# Fitting an antibody to D-dopachrome decarboxylase

How can an antibody grip a surface that mixes charges, polar groups and greasy side chains? Covering nonpolar atoms releases water favorably, but burying a charge without a partner is costly. This site on D-dopachrome decarboxylase from Neoheterodontei poses that problem across helices and loops.

Target sequence: MPLCFIYTNLKSECFGEDFEENFISCLADTLSKPKDRITVILNAGSRMTYAGEKQDGVLCQIHSIGVFDQERNPDYFHKLCSWLSAETKLEPSRITLQFIDLPAHMVKKGL

Starting antibody Fv: VH: QVQLQQPGAELVKPGASVKLSCKASGYDFDFYFINWVKQRPGQGLEWIGNIIGAPNYINYNEKFKRKATLTVDTSSSTAYMQLSSLTSDDSAVYYCVRDFGSSSEPDYWGQGTLVTVSA VL: DIVMTQAAPSVSVTPGESVSISCRSSKSLEASVGSYRLYWFLQRPGQSPQLLIYRASNRASGVPDRFSGSGSGTAFTLRISRVEAEDVGVYYCLQNFGKPDTFGAGTKLELK

Predicted starting complex, target first:
């Protein structure tokens, strides 16, 4: 179950109403995961210092089970950075992606 | 050195289609948008749409959605725009542009392709 | 669509003097505090457009300091001091805050 947190100082008005749904589609294709298993949380309007400076930036953290490794990650970085750069109108150097691999026992959907 | 190379001119008949090319060099093609811009003779600039190295990342101006189809060939670092059902209103210069200055670096424009739609 | 309005279709200036060109948007272009998705281009006769100012107030690399951008929200100004013959052309503003990206209609700079 991929869980994606996006943090940015960009105002929420910069993002279309379909932003989260569109990013879920990108993640589903990139990670080969079903769309209904993916959650995206957009935290716009944050106060940030990016790389030690007050400049526009995006931090995207993605938590998932069993998809991240040294061989697959470079392709993920390329596709997701390109997409986020597109949608945020920021240079790729302003986009930071963090992948967090989860053991299956560390995450559970409640009942 | 960043370059975008476009053919100088295309002469086409009404009702036909044309596929315009934009060959990029001097940078990592996959990380930058190619934007397409229309300029009719003696008139202003119109944004048609943009595309980035993955075909799932295409944005169209709704005005051009039925007219233009954007594609890329990543292996040759070439962007394409196909214009369909050409009319005299499609006679214009068409530019490809890497990144409208969304970065602190200089923008890069192709020299433009003059499309002339004439019977 | 966000409408970009350049009210003056042309301006005339004596060489060596200064001129200002205005651009207004139908919506705020503020993407973050103090940062605006507004760009200025010059198209010289027979040439492709060239970026002058990005994000309202930042000069692009290689652009002389006699070009400056200012403004906020929905109202923006390009100022050209000590105008030279090579400054002749059409000046366009562009927004990329909202889709589609849109240009102003252009302001032609002419020498007296």

All structures and effects here are computational predictions, judged at the interface rather than measured. Numbering runs sequentially along each chain. Antibody residues are marked heavy-chain or light-chain, and the partners they contact belong to the target. The starting antibody is our first lead.

## Heavy-chain p.Ser103His and light-chain p.Ala31Trp

Q: Heavy-chain Ser103 in CDR-H3 rests against Glu91, and light-chain Ala31 in CDR-L1 shares a backbone hydrogen bond with Lys11. What happens when both become rings?

A: The pair is predicted to be severely damaging. No reliable pose emerges, so the new contacts are unknown. Crowding is plausible, but neither mutation can be singled out.

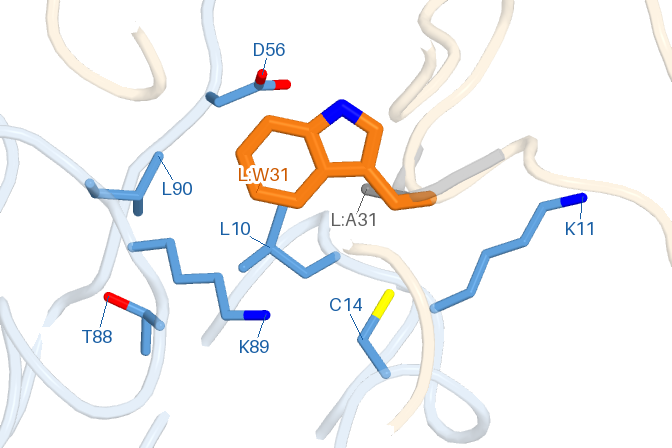
Light-chain p.Ala31Trp near target Lys11 and Cys14, with the old side chain gray, the new one orange and target residues blue. The close-ups each come from a single predicted structure, whose polar contacts are dashed; only those that persist from model to model count as bonds in the text.

## Heavy-chain p.Gly101Leu and light-chain p.Gly98Gln

Q: These glycines, in CDR-H3 and CDR-L3, have no lasting target contact. Do side chains help?

A: Computed binding goes up, and this design becomes the current lead. Light-chain Gln98 hydrogen-bonds to the Glu13 backbone, while heavy-chain Leu101 finds no stable partner. Heavy-chain Pro55 gains Trp83, and heavy-chain Tyr57 trades Cys26 for Glu87. The new bond or stiffer loops could be responsible.

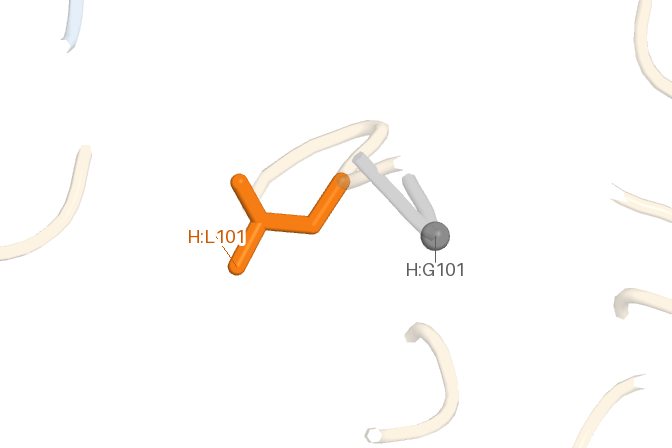
Heavy-chain p.Gly101Leu, with no target residue near enough to draw.

## Heavy-chain p.Ser104Gly

Q: Heavy-chain Ser104 in CDR-H3 now only grazes Glu91. Does its side chain matter?

A: Removing it is predicted to be tolerated, with little change, and the current lead stays. Glycine makes no lasting contact, and Glu87 exchanges packing with heavy-chain Tyr57 for a hydrogen bond with heavy-chain Asn59. The serine probably contributes little.

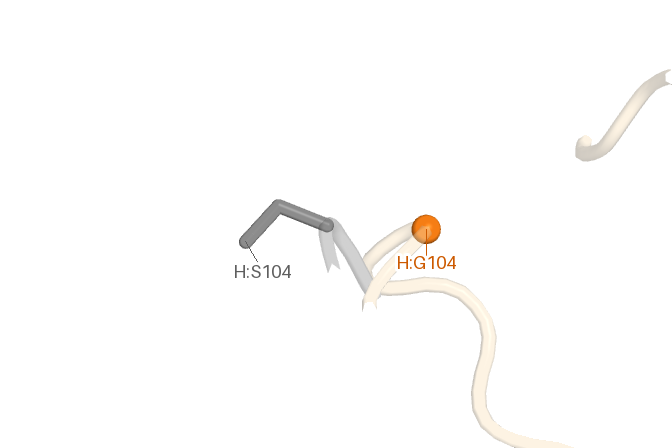
Heavy-chain p.Ser104Gly, with the old binder overlaid on the new pose and no target residue within drawing range.

## Heavy-chain p.Asp30Thr and light-chain p.Lys99Arg

Q: Heavy-chain Asp30 in CDR-H1 brushes His78 and Ser82, while light-chain Lys99 in CDR-L3 forms a salt bridge with Glu87. What follows from removing one charge and reshaping the other?

A: The design is predicted to bind more tightly and becomes the current lead. Threonine remains peripheral, and arginine keeps the bridge despite lying near positive Lys89. Heavy-chain Asp28 gains a hydrogen bond to His78 and heavy-chain Phe31 reaches Pro92, though heavy-chain Tyr57 leaves Glu87. Better seating of CDR-H1 or arginine's broader charged group may explain the gain.

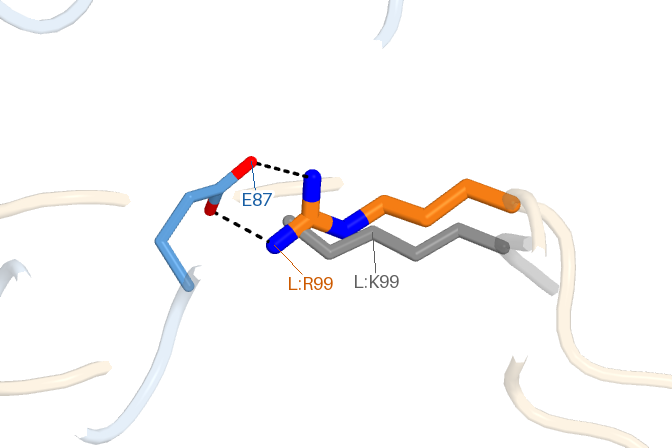
Light-chain p.Lys99Arg beside target Glu87.

## Light-chain p.Ser32Ile

Q: Light-chain Ser32 in CDR-L1 touches Leu10 and hydrogen-bonds to Asp56. How does a branched hydrocarbon compare?

A: Computed binding goes down sharply. Isoleucine contacts Asn9, Leu10, Gln55 and Asp56, but cannot supply the hydroxyl's hydrogen bond. Covering a carboxylate with hydrocarbon probably costs more than the packing returns. Heavy-chain Asp28 also loses its bond to His78.

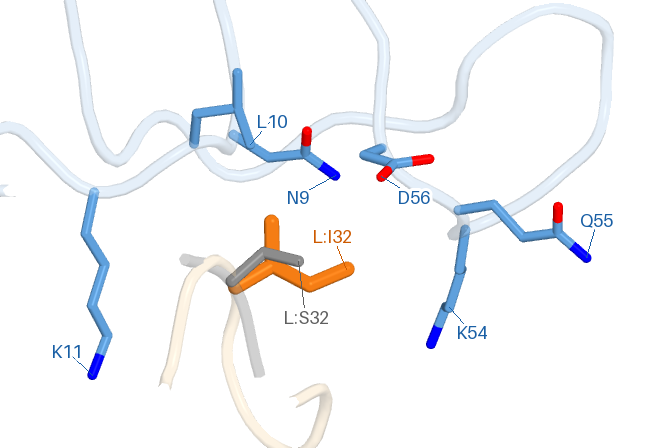
Light-chain p.Ser32Ile among target Asn9, Leu10, Gln55 and Asp56.

## Heavy-chain p.Leu101Phe and light-chain p.Phe97Ser

Q: Heavy-chain Leu101 skims Lys89, and light-chain Phe97 in CDR-L3 lies against Glu13 and Cys14. Can one loop gain a ring while the other gives one up?

A: The exchange is expected to reduce affinity. The new phenylalanine packs against Lys89, but the serine loses hold of the target, and light-chain Asn96 and Gln98 lose contacts too. Weakened CDR-L3 anchoring probably outweighs new CDR-H3 bonds to Glu91.

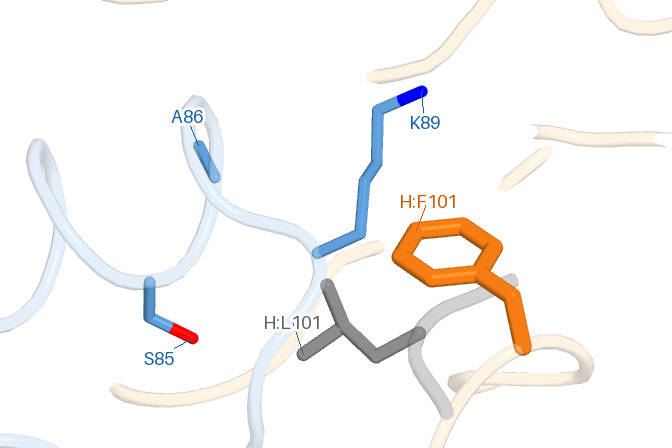
Heavy-chain p.Leu101Phe near target Ser85, Ala86 and Lys89.

## Heavy-chain p.Pro55Val

Q: Heavy-chain Pro55 in CDR-H2 sits against Cys26, Lys79 and Trp83. What does valine do here?

A: This mutation is predicted to be advantageous and gives us a new current lead. Valine touches the same residues, heavy-chain Tyr57 regains packing on Glu87, and light-chain Asn96 loses a backbone hydrogen bond to Lys89. The contacts do not clearly explain the gain; a freer backbone may let valine settle better into this largely nonpolar patch.

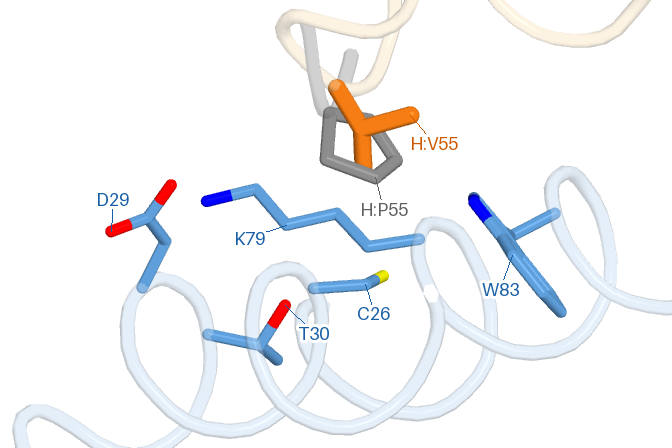
Heavy-chain p.Pro55Val beside target Cys26, Lys79 and Trp83.

## Heavy-chain p.Phe31Leu and p.Ser103Asp

Q: Heavy-chain Phe31 in CDR-H1 covers His78, Cys81, Ser82 and Pro92, and its backbone hydrogen-bonds to Ser82. Heavy-chain Ser103 hydrogen-bonds to Glu91. How do leucine and aspartate fare?

A: Together they are predicted to bind more weakly. Leucine keeps only its packing on His78 and Ser82. Aspartate forms a salt bridge with Arg94 but sits close to negative Glu91. Lost packing and repulsion could both contribute.

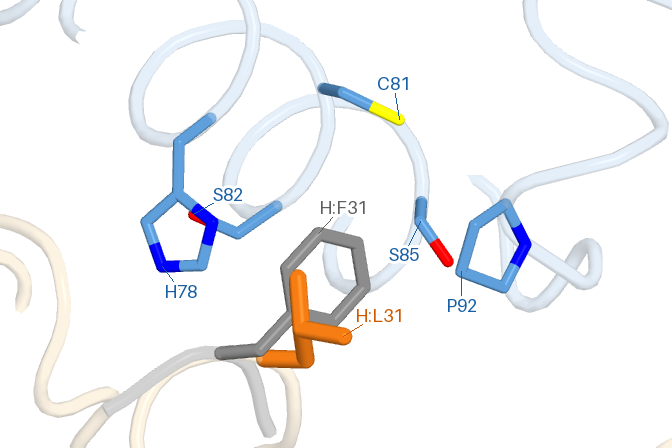
Heavy-chain p.Phe31Leu near target His78, Cys81, Ser82 and Pro92.

## Light-chain p.Ser32Lys

Q: Light-chain Ser32 contacts Leu10 and donates a hydrogen bond to Asp56. What about a positive charge facing that acid?

A: Lysine is predicted to be damaging. It forms a salt bridge with Asp56 but gives up Leu10. Since isoleucine also fares poorly, the position seems to suit a small polar group.

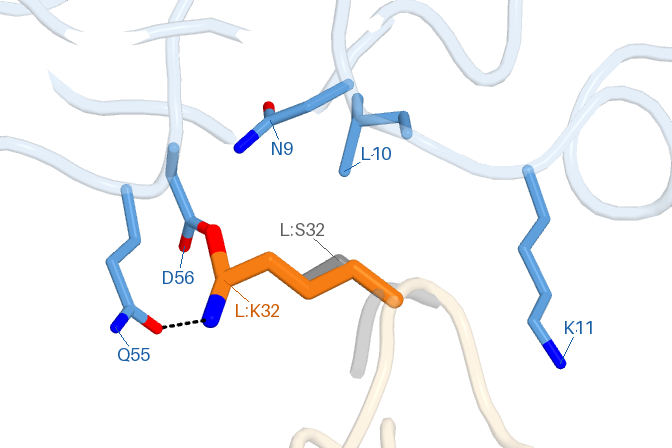
Light-chain p.Ser32Lys near target Leu10 and Asp56.

## Heavy-chain p.Ser103Asn and light-chain p.Val33Glu

Q: Heavy-chain Ser103 bonds to Glu91, whereas light-chain Val33 in CDR-L1 has no regular partner. What do an amide and an acid change?

A: Computed binding holds about level, so the current lead remains. Asparagine preserves the Glu91 hydrogen bond, and glutamate stays clear of the target. One neutral donor apparently substitutes for another.

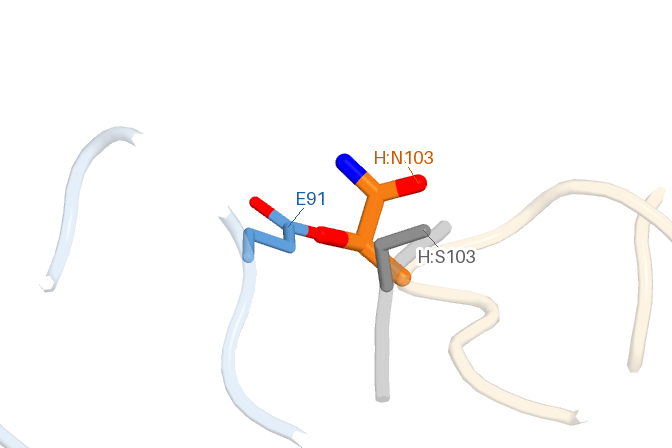
Heavy-chain p.Ser103Asn beside target Glu91.

## Heavy-chain p.Phe31Leu and p.Ser103Asn

Q: Heavy-chain Phe31 spans His78, Cys81, Ser82 and Pro92, and heavy-chain Ser103 bonds to Glu91. How does leucine fare when paired with asparagine?

A: Affinity is expected to fall. Leucine again loses Cys81, Pro92 and the backbone bond to Ser82, while asparagine merely touches Glu91. Asparagine's tolerance in the previous design suggests that the missing ring is the main cost.

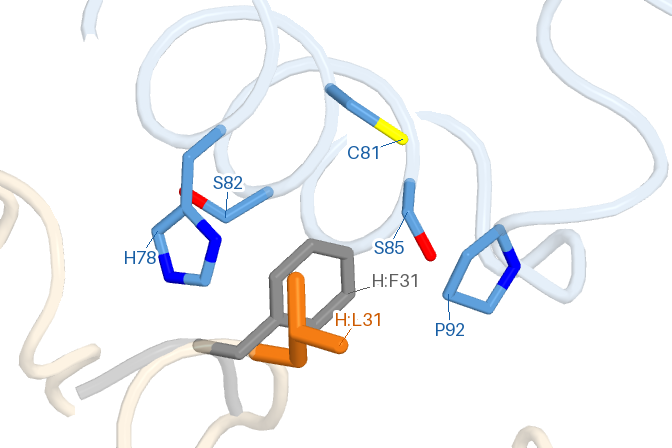
Heavy-chain p.Phe31Leu with target His78, Cys81, Ser82 and Pro92.

## Heavy-chain p.Tyr57Gln and light-chain p.Arg99Gly

Q: Heavy-chain Tyr57 in CDR-H2 packs against Asn22, Trp83 and Glu87, and hydrogen-bonds to the last. Light-chain Arg99 forms a salt bridge with that same glutamate. Can glutamine and glycine stand in?

A: The design is predicted to bind far more weakly. Glutamine touches Trp83 and hydrogen-bonds to it and Glu87, but glycine makes no lasting contact. Those bonds apparently cannot replace an aromatic face and a salt bridge together.

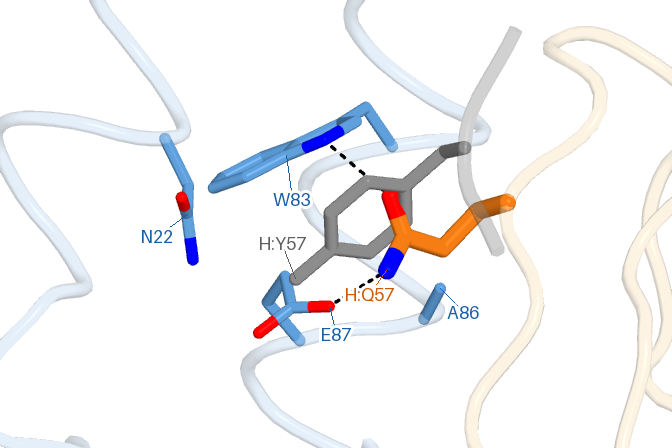
Heavy-chain p.Tyr57Gln near target Asn22, Trp83 and Glu87.

## Heavy-chain p.Leu101Lys and light-chain p.Phe97Trp

Q: Heavy-chain Leu101 now packs against Lys89, and light-chain Phe97 against Glu13 and Cys14. What comes of adding a charge and enlarging the ring?

A: Both together are predicted to be tolerated, without a clear gain, and the current lead stands. Lysine lies along Ser85 and Lys89, while tryptophan keeps both partners. Light-chain Gln98 loses its Glu13 bond. Preserved packing probably accounts for the tolerance.

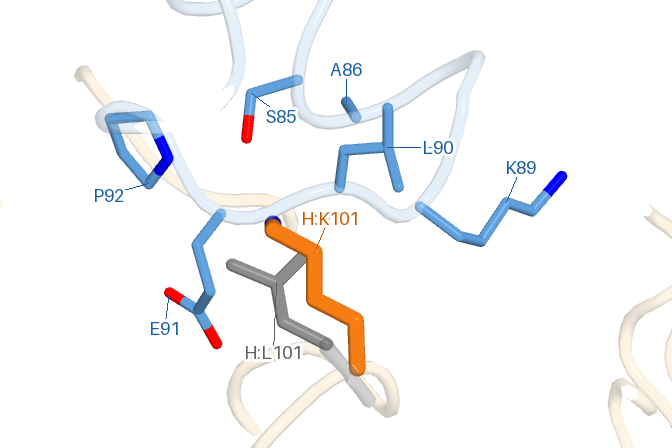
Heavy-chain p.Leu101Lys near target Ser85 and Lys89.

## Heavy-chain p.Asp28Tyr and light-chain p.Ser32Asn

Q: Heavy-chain Asp28 in CDR-H1 hydrogen-bonds to His78, and light-chain Ser32 engages Leu10 and Asp56. How do larger polar residues compare?

A: Computed binding drops steeply. Tyrosine finds no stable partner, and heavy-chain Phe31 loses Cys81 and Ser82. Asparagine keeps the Asp56 bond but trades Leu10 for Asn9. Either a loosened CDR-H1 or a poorer CDR-L1 fit could be at fault.

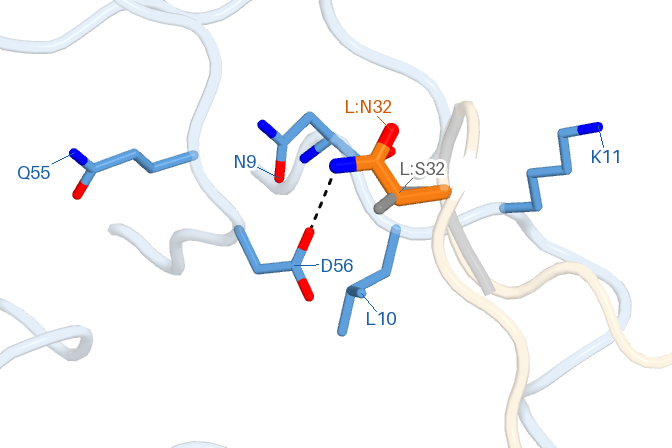
Light-chain p.Ser32Asn among target Asn9, Leu10 and Asp56.

## Heavy-chain p.Phe31Tyr and light-chain p.Arg99Phe

Q: Heavy-chain Phe31 contacts His78, Cys81, Ser82 and Pro92, while light-chain Arg99 pairs with Glu87 near Lys89. What if the first gains a hydroxyl and the second becomes aromatic?

A: This is expected to reduce affinity greatly. Tyrosine loses Ser82, and heavy-chain Asp28 loses His78. Phenylalanine packs against Lys89 but abandons Glu87. The broken salt bridge is a likely cost, though the CDR-H1 changes may add to it.

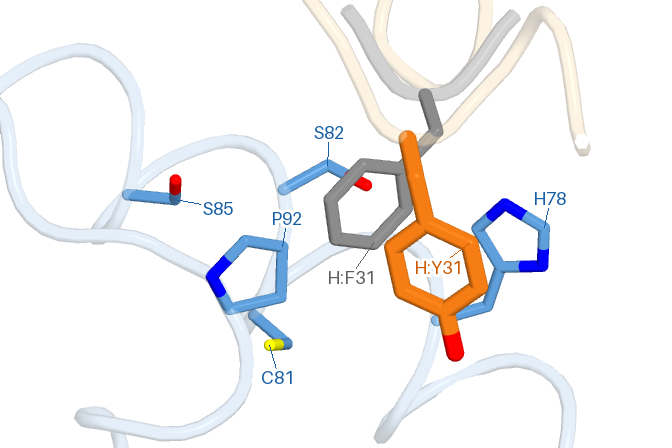
Heavy-chain p.Phe31Tyr near target His78, Cys81, Ser82 and Pro92.

## Heavy-chain p.Asp28Arg and light-chain p.Arg99Ser

Q: Heavy-chain Asp28 bonds to His78, and light-chain Arg99 to Glu87. What happens when one charge is reversed and the other removed?

A: The combination is predicted to be highly damaging. Neither new residue holds a target contact, and heavy-chain Phe31 again loses Cys81 and Ser82. This suggests that the aspartate helps position its loop, although the lost salt bridge could also explain the decline.

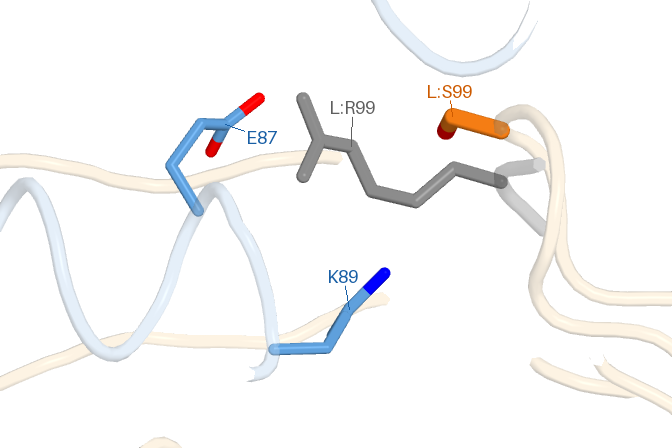
Light-chain p.Arg99Ser near target Glu87 and Lys89.

## What the target asks of a binder

The best design carries heavy-chain p.Asp30Thr, p.Pro55Val and p.Gly101Leu with light-chain p.Gly98Gln and p.Lys99Arg. It is predicted to bind far more tightly than the start, with a confidently modelled interface.

Final antibody Fv: VH: QVQLQQPGAELVKPGASVKLSCKASGYDFTFYFINWVKQRPGQGLEWIGNIIGAVNYINYNEKFKRKATLTVDTSSSTAYMQLSSLTSDDSAVYYCVRDFLSSSEPDYWGQGTLVTVSA VL: DIVMTQAAPSVSVTPGESVSISCRSSKSLEASVGSYRLYWFLQRPGQSPQLLIYRASNRASGVPDRFSGSGSGTAFTLRISRVEAEDVGVYYCLQNFQRPDTFGAGTKLELK

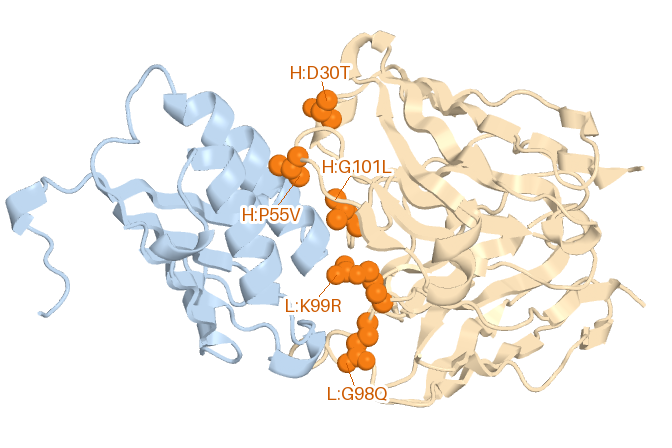
The final complex, with the target pale blue, the binder pale orange and side chains that differ from the start as orange spheres.

Along the helices, the predictions favor nonpolar packing: heavy-chain Phe31 between His78 and Pro92, heavy-chain Val55 and Tyr57 around Trp83, and an aromatic residue at light-chain 97 against Glu13 and Cys14.

They also favor matched polar partners: light-chain Arg99 for Glu87, heavy-chain Asp28 for His78, a neutral donor at heavy-chain 103 for Glu91, and the small light-chain Ser32 for Asp56. Light-chain Glu30 and Ala31 hold Lys11. Heavy-chain 101 and 104 and light-chain 33 appear more forgiving.

The predictions argue against enlarging light-chain Ser32, shrinking the aromatic anchors, or giving up the Glu87 salt bridge or the His78 hydrogen bond. Only the first is tested alone; the other cautions are inferred from paired mutations.